# Nanobody swaps against a Microbacterium tail assembly chaperone

The target is the tail assembly chaperone from Microbacterium sp. ZXX196.

Target sequence: MAETAKKRPQDHKPKAPEKVEITIGDRTVPGKKVVVDGIEVRVPDEALDDFELLDDIRGFQDAQDASRLPSLVRRLVGAEWKTVMDGLRDKETGRVGVERASTFVMDLFEALAPNS

Starting nanobody, numbered sequentially along the chain: QVQLVESGGGVVQAGGSLRLSCAASGSIGGFNKWAWYRQAPGNVRRLVAAIYSIGGGTNYEDSVRGRFTISRDNAENTVSLQMNSLKPEDTAIYYCNVKQFGLSLREIEDSWGQGTQVTVSS

Folding the sequences together gives this model.
Amino acid sequence: MAETAKKRPQDHKPKAPEKVEITIGDRTVPGKKVVVDGIEVRVPDEALDDFELLDDIRGFQDAQDASRLPSLVRRLVGAEWKTVMDGLRDKETGRVGVERASTFVMDLFEALAPNS
Amino acid sequence: QVQLVESGGGVVQAGGSLRLSCAASGSIGGFNKWAWYRQAPGNVRRLVAAIYSIGGGTNYEDSVRGRFTISRDNAENTVSLQMNSLKPEDTAIYYCNVKQFGLSLREIEDSWGQGTQVTVSS
Repeated sequence: MAETAKKRPQDHKPKAPEKVEITIGDRTVPGKKVVVDGIEVRVPDEALDDFELLDDIRGFQDAQDASRLPSLVRRLVGAEWKTVMDGLRDKETGRVGVERASTFVMDLFEALAPNS
Repeated sequence: QVQLVESGGGVVQAGGSLRLSCAASGSIGGFNKWAWYRQAPGNVRRLVAAIYSIGGGTNYEDSVRGRFTISRDNAENTVSLQMNSLKPEDTAIYYCNVKQFGLSLREIEDSWGQGTQVTVSS
């Protein structure tokens, strides 16, 4: 077996994401803080337990439907949407490119995963 | 279970080229990232290049940008790394990787090859 559980990709993995508390309205919930593409993002732990997020991801997986990306990002980053969009925005064109946003989402999932 | 097998490594003089190939033995989900990593002696394994299933994105380590090209063949279930203008600093074991993002966002299926040695002599 070429790939085994004994291969330890941890030697390329960044440290575990920083645990933080996040205020959502009048609630404070646990979450993680990560930096992806130079953008600091806080993601509530509860954002990953979201049936509608799974629907967006399935749209990607089954139909290659990039039109799901904005919804997916909004569900993951919530109130930090503007910060994330500003961080991804091309300074010359004023636009957020689909390729850069796609890469951001994939790398964000990787950064949030406890194992990779 | 996906098995990955690398090929194409070898010994080459500085300035030369090599093409690495990686074939998967099983099904790869549509939401995935293929990557090549490398590990030089005494160092950690580091990303060299990645190609993303959605949006057509690629990402390269700064030191290889413009010299290396990652490409994907969906029909053959393979990924390749064309390495041009090789330098002694590129000497490493190169590993193929695919990450498949499942329905559980807390799980990423992470598959690795055994590695193929690339040695660039000056």

Structures and outcomes alike are computed: a prediction, not an assay, decides each verdict.

## CDR2 and CDR3 along the target helices

So here's the deal with G56S+F101S: it is predicted to bind about as well as the starting design, which remains the current lead. Binder position 56 only grazes target Glu99 either way. In CDR3, Ser101 gives up the phenylalanine's packing on target Phe109 and its backbone hydrogen bond to Gln61. The pose shifts, though, and binder Phe31 picks up target Leu69 and Leu72, which may compensate.

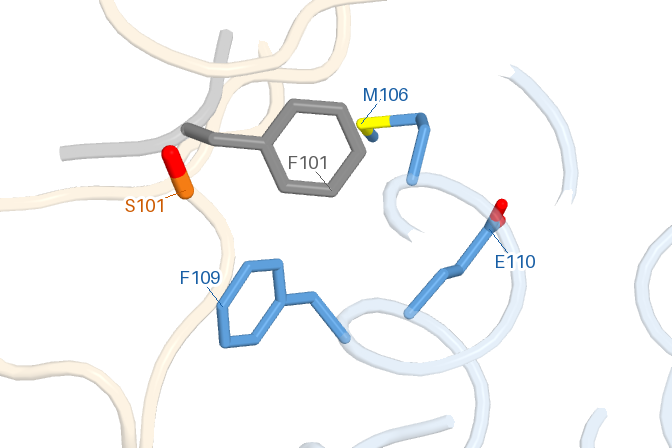
F101S beside target Met106, Phe109 and Glu110, with the old side chain gray, the new one orange and target residues blue. In every panel, a dashed line is a polar contact in that particular model; a bond that most other predictions lack is treated as absent in the text.

With Y52D+F101L+R106Q, the modelled interaction is essentially undisturbed, so the lead stays. Binder Tyr52 lies against target Thr103, Met106 and Asp107 and hydrogen-bonds to Asp107; the shorter aspartate engages only Thr103. Possibly offsetting that in a shifted pose, binder Leu101 packs against target Met106 and Phe109, and binder Gln106 against target Leu48.

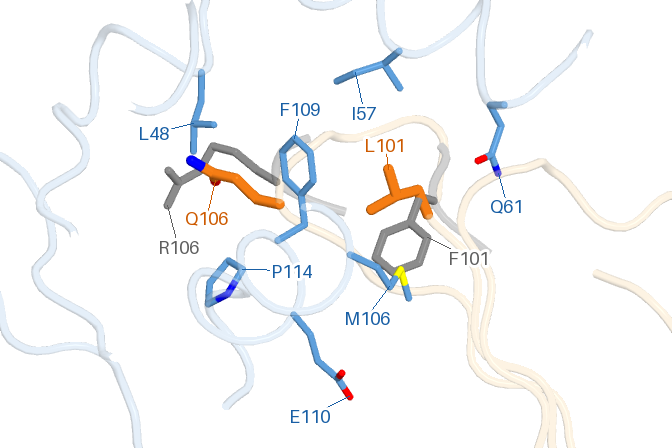
F101L and R106Q among target residues including Leu48, Gln61, Met106 and Phe109.

For Y52D+S104G, predicted binding deteriorates, and the swaps are dropped. Binder Ser104 has no stable contact to lose, and the variant has no reliable pose to inspect. Since Y52D was just tolerated, either it needs its earlier companions or the flexible glycine may carry its own cost.

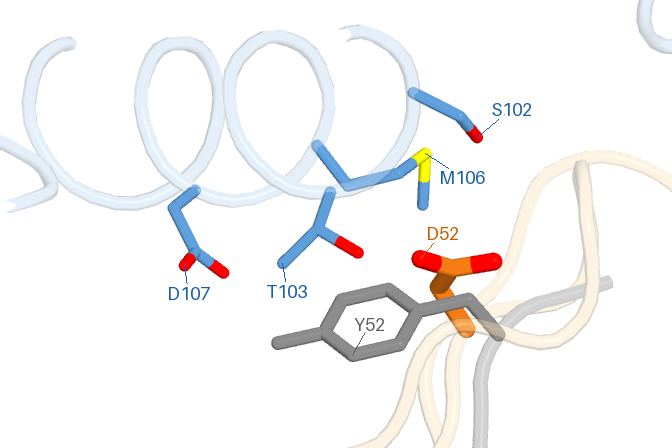
Y52D with target Ser102, Thr103, Met106 and Asp107.

The Y52E+G57L mutant is expected to bind less avidly than the current lead. Its placement is uncertain, but glutamate could bring a negative charge near target Asp107, formerly the tyrosine's hydrogen-bond partner. Leucine also adds bulk where binder Gly57 skims target Glu99 and Thr103. Neither swap is kept.

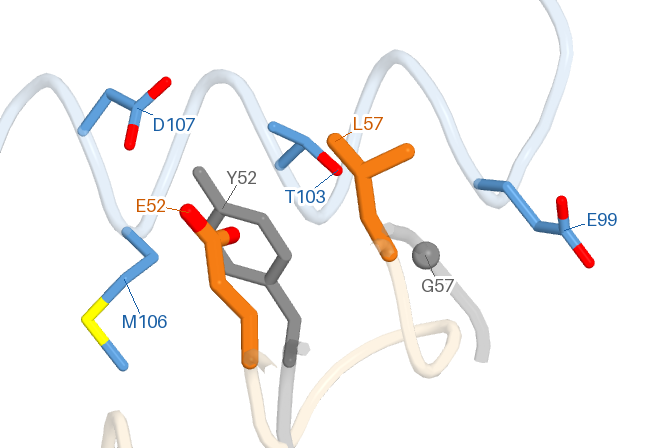
Y52E and G57L with target Glu99, Thr103, Met106 and Asp107.

Consider L105D+S111A. Computed affinity is neither appreciably raised nor lowered, and the lead is unchanged. Aspartate loses binder Leu105's contact with target Leu54, while binder position 111 has no steady partner before or after. That leucine pairing seems dispensable in this pose.

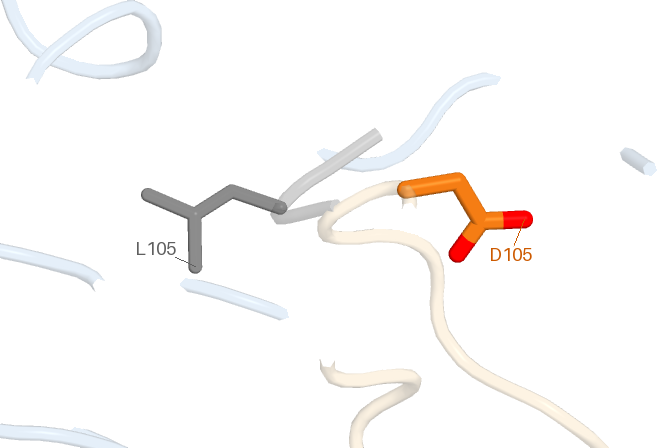
L105D, with the old binder laid onto the new pose and no target residue near enough to draw.

## CDR1, CDR3 and the patch around target Phe60

Here's the deal with F31L+S104H: it is predicted to bind far better, and it becomes the current lead. The smaller Leu31 in CDR1 keeps target Phe60 and Gln61 but releases Met106 and Phe109. Binder His104, replacing an idle serine, rests against target Leu54 and makes a backbone hydrogen bond to Gln61.

The pose shifts too. Binder Gly102 gains a backbone hydrogen bond to target Gln61, binder Leu105 reaches target Phe60, and binder Phe101 moves from target Phe109 to Glu110. Better seating of CDR3 plausibly explains the gain, though neither swap can be credited alone.

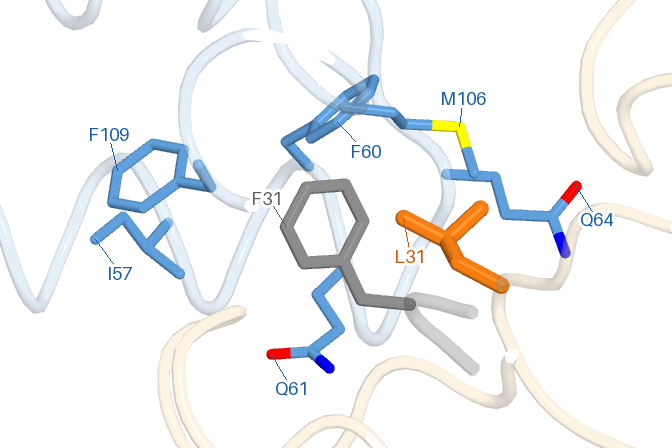
F31L among target residues including Phe60, Gln61, Met106 and Phe109.

Due to Y52T+L105A, the predicted interaction is severely undermined, and the pair is discarded. Binder Leu105 now nestles among target Ile57, Phe60, Gln61 and Phe109, a largely hydrophobic patch that alanine is probably too small to fill. Threonine likewise lacks the reach of binder Tyr52. No dependable pose is available to confirm either loss.

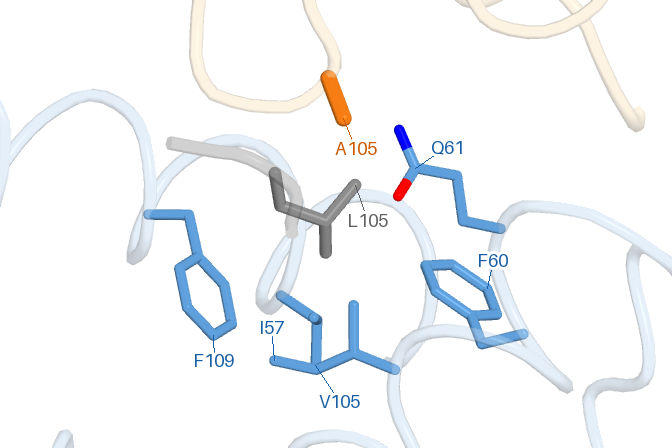
L105A laid onto the earlier design's pose, near target Ile57, Phe60, Gln61 and Phe109.

For K33W+G102K, computed binding deteriorates sharply, so the lead holds. Tryptophan cannot replace binder Lys33's salt bridges to target Asp107 and Glu110, and lysine might disturb the backbone bond from binder Gly102 to target Gln61. Both are inferences, since the variant cannot be placed reliably.

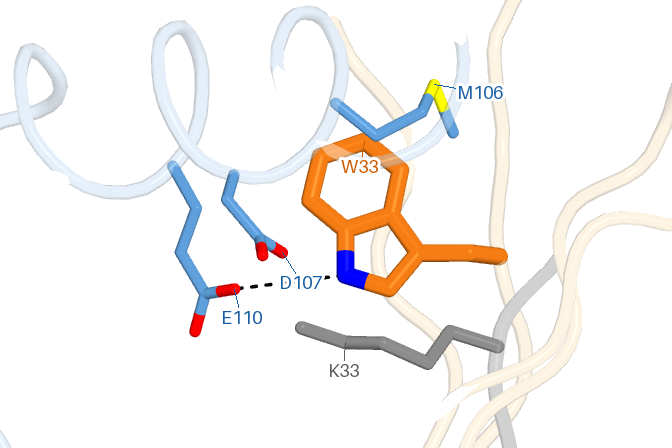
K33W with target Met106, Asp107 and Glu110.

## Between target Phe60 and the acidic helix face

The I54F+N59K mutant is predicted to bind more avidly than the current lead, and takes its place. Binder Phe54 retains the isoleucine's contacts with target Phe60 and Ser102, and its larger ring adds Gln64 and Ala66. Binder Lys59 forms a salt bridge with target Asp107, where asparagine had no lasting contact. Either the wider packing or the charge pairing could be responsible, or both.

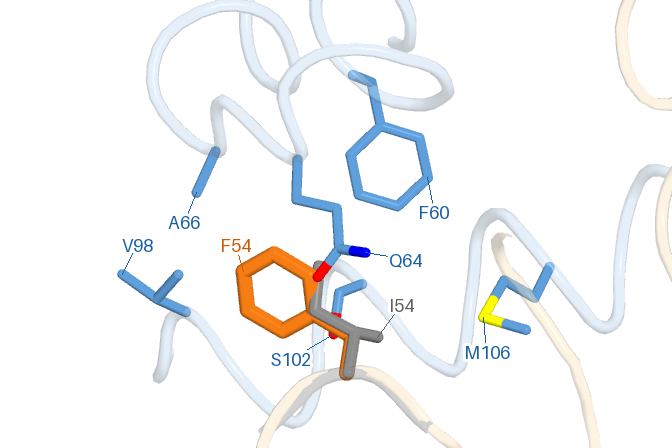
I54F among target residues including Phe60, Gln64, Ala66 and Ser102.

Consider L31I+G55H+F101Y. Relative to the current lead, modelled affinity is greatly lowered, and nothing carries forward. Binder Ile31 loses target Phe60 and Gln61, perhaps because it branches closer to the backbone than leucine or phenylalanine. Binder His55 only brushes the surface, and Tyr101 hydrogen-bonds to the backbone of target Met106. As the pose shifts, CDR3 loses the hold of Gly102 on target Gln61, His104 on target Leu54 and Leu105 on target Phe60.

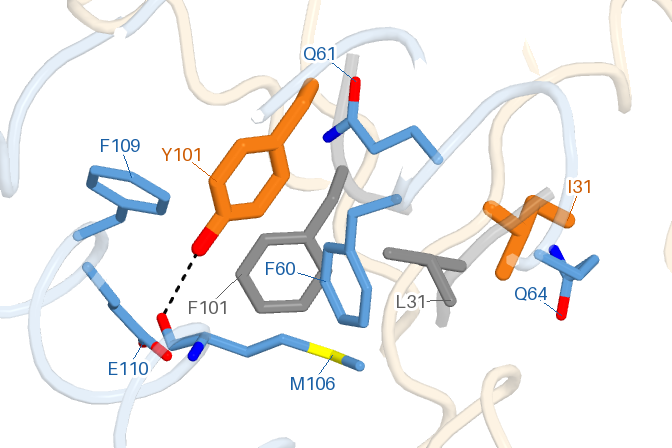
F101Y and L31I near target Phe60, Gln61, Met106 and Phe109.

The deal with N32Q+K33R is that it is predicted to bind worse, so the lead stays. Binder Gln32 grazes target Met106 just as asparagine does, and binder Arg33 keeps the salt bridges to target Asp107 and Glu110. Binder Leu31 even gains packing on target Met106. The contacts don't explain this one.

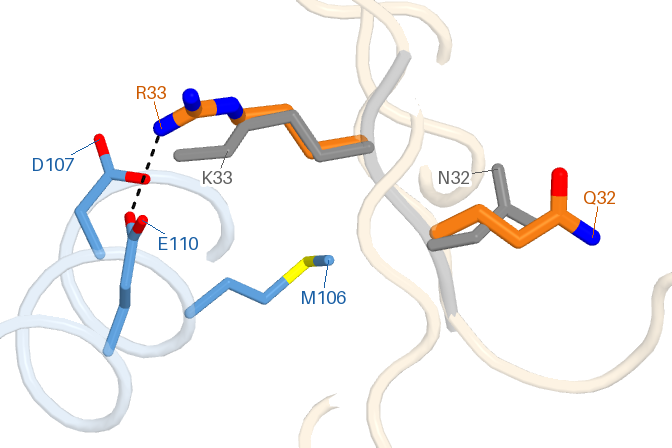
K33R and N32Q with target Met106, Asp107 and Glu110.

Due to Y52N+K99Y+F101L, the computed interaction is badly undermined, and the design is set aside without a trustworthy pose. A neutral tyrosine cannot reproduce binder Lys99's salt bridge to target Glu110, and binder positions 52 and 101 both lose rings that lie against target Met106. F101L was tolerated in an earlier combination, but the blame here can't be divided.

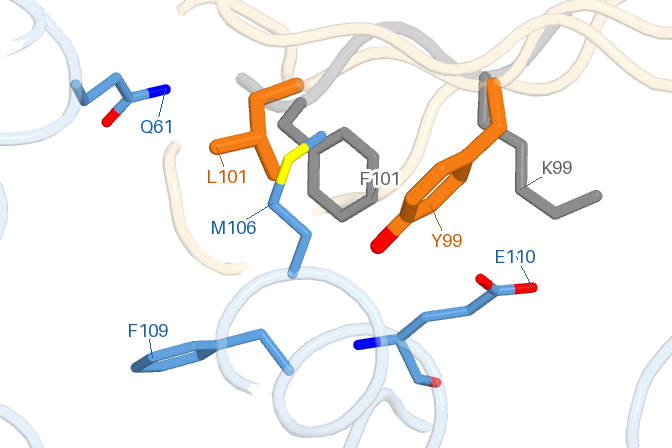
K99Y and F101L laid onto the earlier design's pose, with target Gln61, Met106, Phe109 and Glu110.

## The CDR2 tip and the middle of CDR3

For G55L+G102Q+H104N, predicted binding improves, making this the current lead. Binder Leu55 packs against target Val98 and Glu99, where glycine had no side chain to offer. Binder Gln102 loses the backbone bond to target Gln61, while binder Asn104 trades packing on target Leu54 for a hydrogen bond to Gln61.

In the shifted pose, binder Leu103 takes over target Ile57 and Phe60 from binder Leu105, so that hydrophobic patch stays covered. Binder Phe101 also loses its backbone bond to target Gln61. The net gain belongs to the swaps as a set.

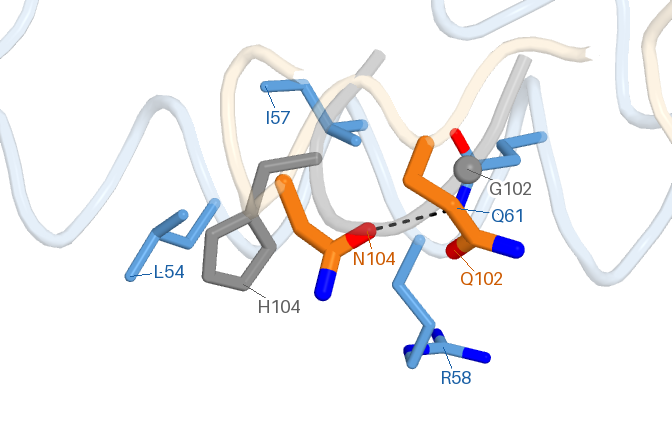
H104N and G102Q with target Leu54, Ile57, Arg58 and Gln61.

The L55G+N104S mutant is expected to bind less avidly than the current lead and isn't kept. Going back to glycine removes the packing on target Val98 and Glu99, and serine seems too short to keep the asparagine's hydrogen bond to target Gln61. This suggests that at least one of those contacts matters.

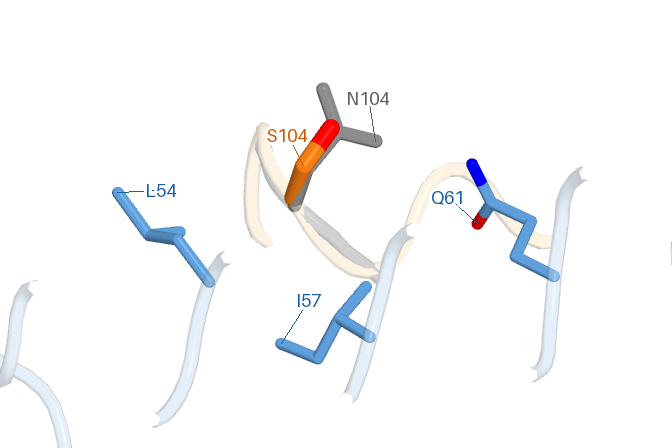
N104S with target Leu54, Ile57 and Gln61.

Consider F54Y+L55N+N104S. Predicted affinity is lowered, leaving the lead in place. Binder Tyr54 keeps most of the phenylalanine's contacts but misses target Gln64, and the binder's polar Asn55 finds no steady partner. Target Gln61 loses both its hydrogen bond from binder position 104 and its packing with binder Leu103. Because positions 55 and 104 again change together, their effects remain entangled.

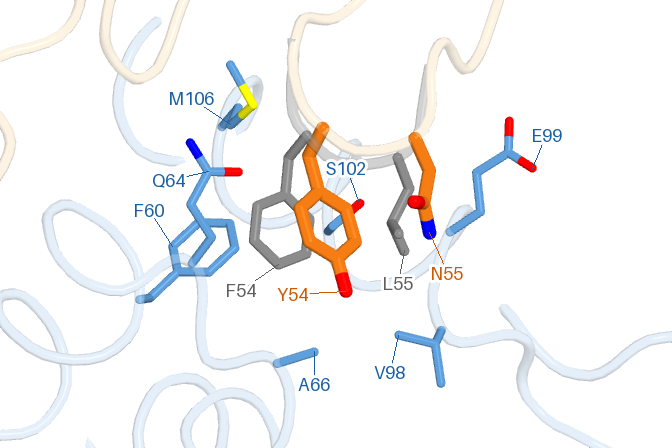
F54Y and L55N near target Phe60, Gln64, Ala66, Val98 and Glu99.

So here's the deal with G57Y+K99R+R106I: it is modelled to bind worse, and is dropped. Binder Tyr57 lies against target Glu99, Ser102 and Thr103, binder Arg99 keeps the salt bridge to target Glu110, and binder Ile106 adds target Phe109 and Leu112. However, binder Gly57's backbone bond to target Glu99 disappears, as does binder Leu55's packing. The tyrosine may be pushing the CDR2 tip out of place, at a cost the added contacts don't repay.

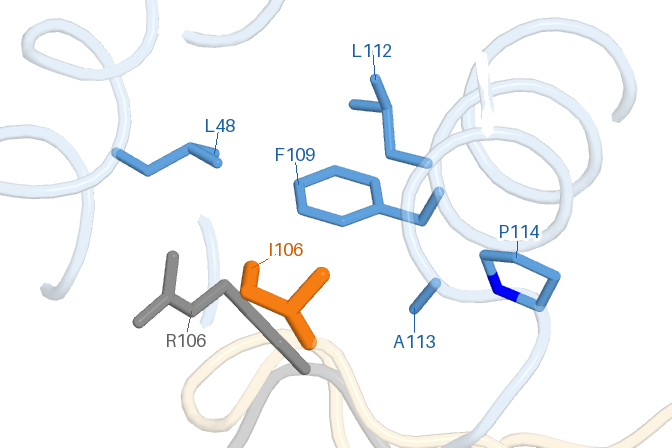
R106I among target residues including Leu48, Phe109 and Leu112.

With Y52K+L103Y, the predicted interaction is heavily undermined, and the lead stands. Binder Lys52 forms a salt bridge to target Asp107, but binder Lys33 loses its own, so the lysines may be competing. Binder Tyr103, perhaps too bulky, leaves target Ile57, Phe60, Gln61 and Phe109 for Leu54. The pose shifts, and CDR2 loses packing on target Val98 and Ser102.

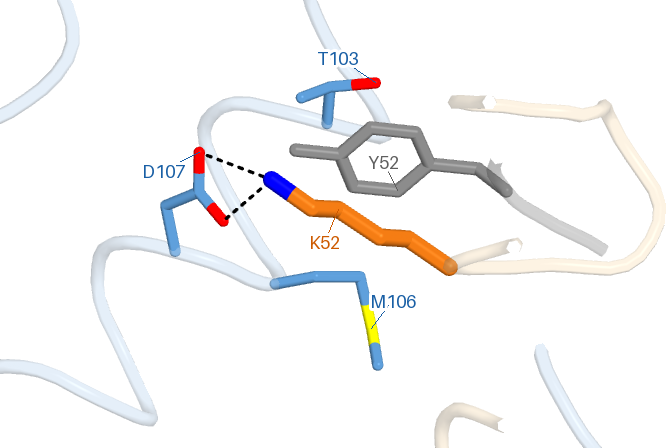
Y52K with target Thr103, Met106 and Asp107.

## The whole interface

The best design overall carries F31L+I54F+G55L+N59K+G102Q+S104N. It is predicted to bind far better than the start, with a confidently modelled interface.

Final sequence: QVQLVESGGGVVQAGGSLRLSCAASGSIGGLNKWAWYRQAPGNVRRLVAAIYSFLGGTKYEDSVRGRFTISRDNAENTVSLQMNSLKPEDTAIYYCNVKQFQLNLREIEDSWGQGTQVTVSS

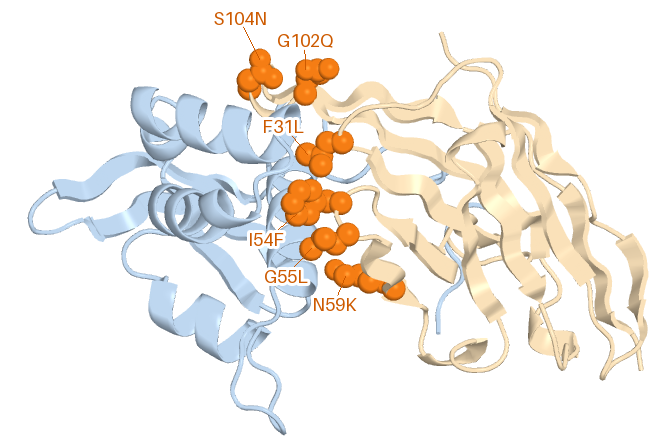
The whole final complex, with the target pale blue, the binder pale orange and side chains that differ from the start as orange spheres.

The predictions favor a binder that pairs with the target's acidic residues and covers the hydrophobic surface beside them. Binder Lys33, Lys59 and Lys99 supply the positive charge for target Asp107 and Glu110. Binder Tyr52 adds packing and a hydrogen bond there; only one design replacing it holds level.

For hydrophobic cover, they favor leucine at binder position 31 and phenylalanine at 54 around target Phe60, leucine at 55 against target Val98, and phenylalanine at 101 against target Met106. A CDR3 leucine, Leu103 in the final pose, covers target Ile57 and Phe60. Hydrogen bonds from binder Asn104 to target Gln61 and from binder Gly57's backbone to target Glu99 round out the fit.

All swaps come in groups, so the warnings are tentative. The predictions disfavor replacing binder Lys33 or Lys99, even with arginine, putting isoleucine at 31, adding bulk at 57, or trading the leucine that covers target Ile57 and Phe60 for something much smaller or larger.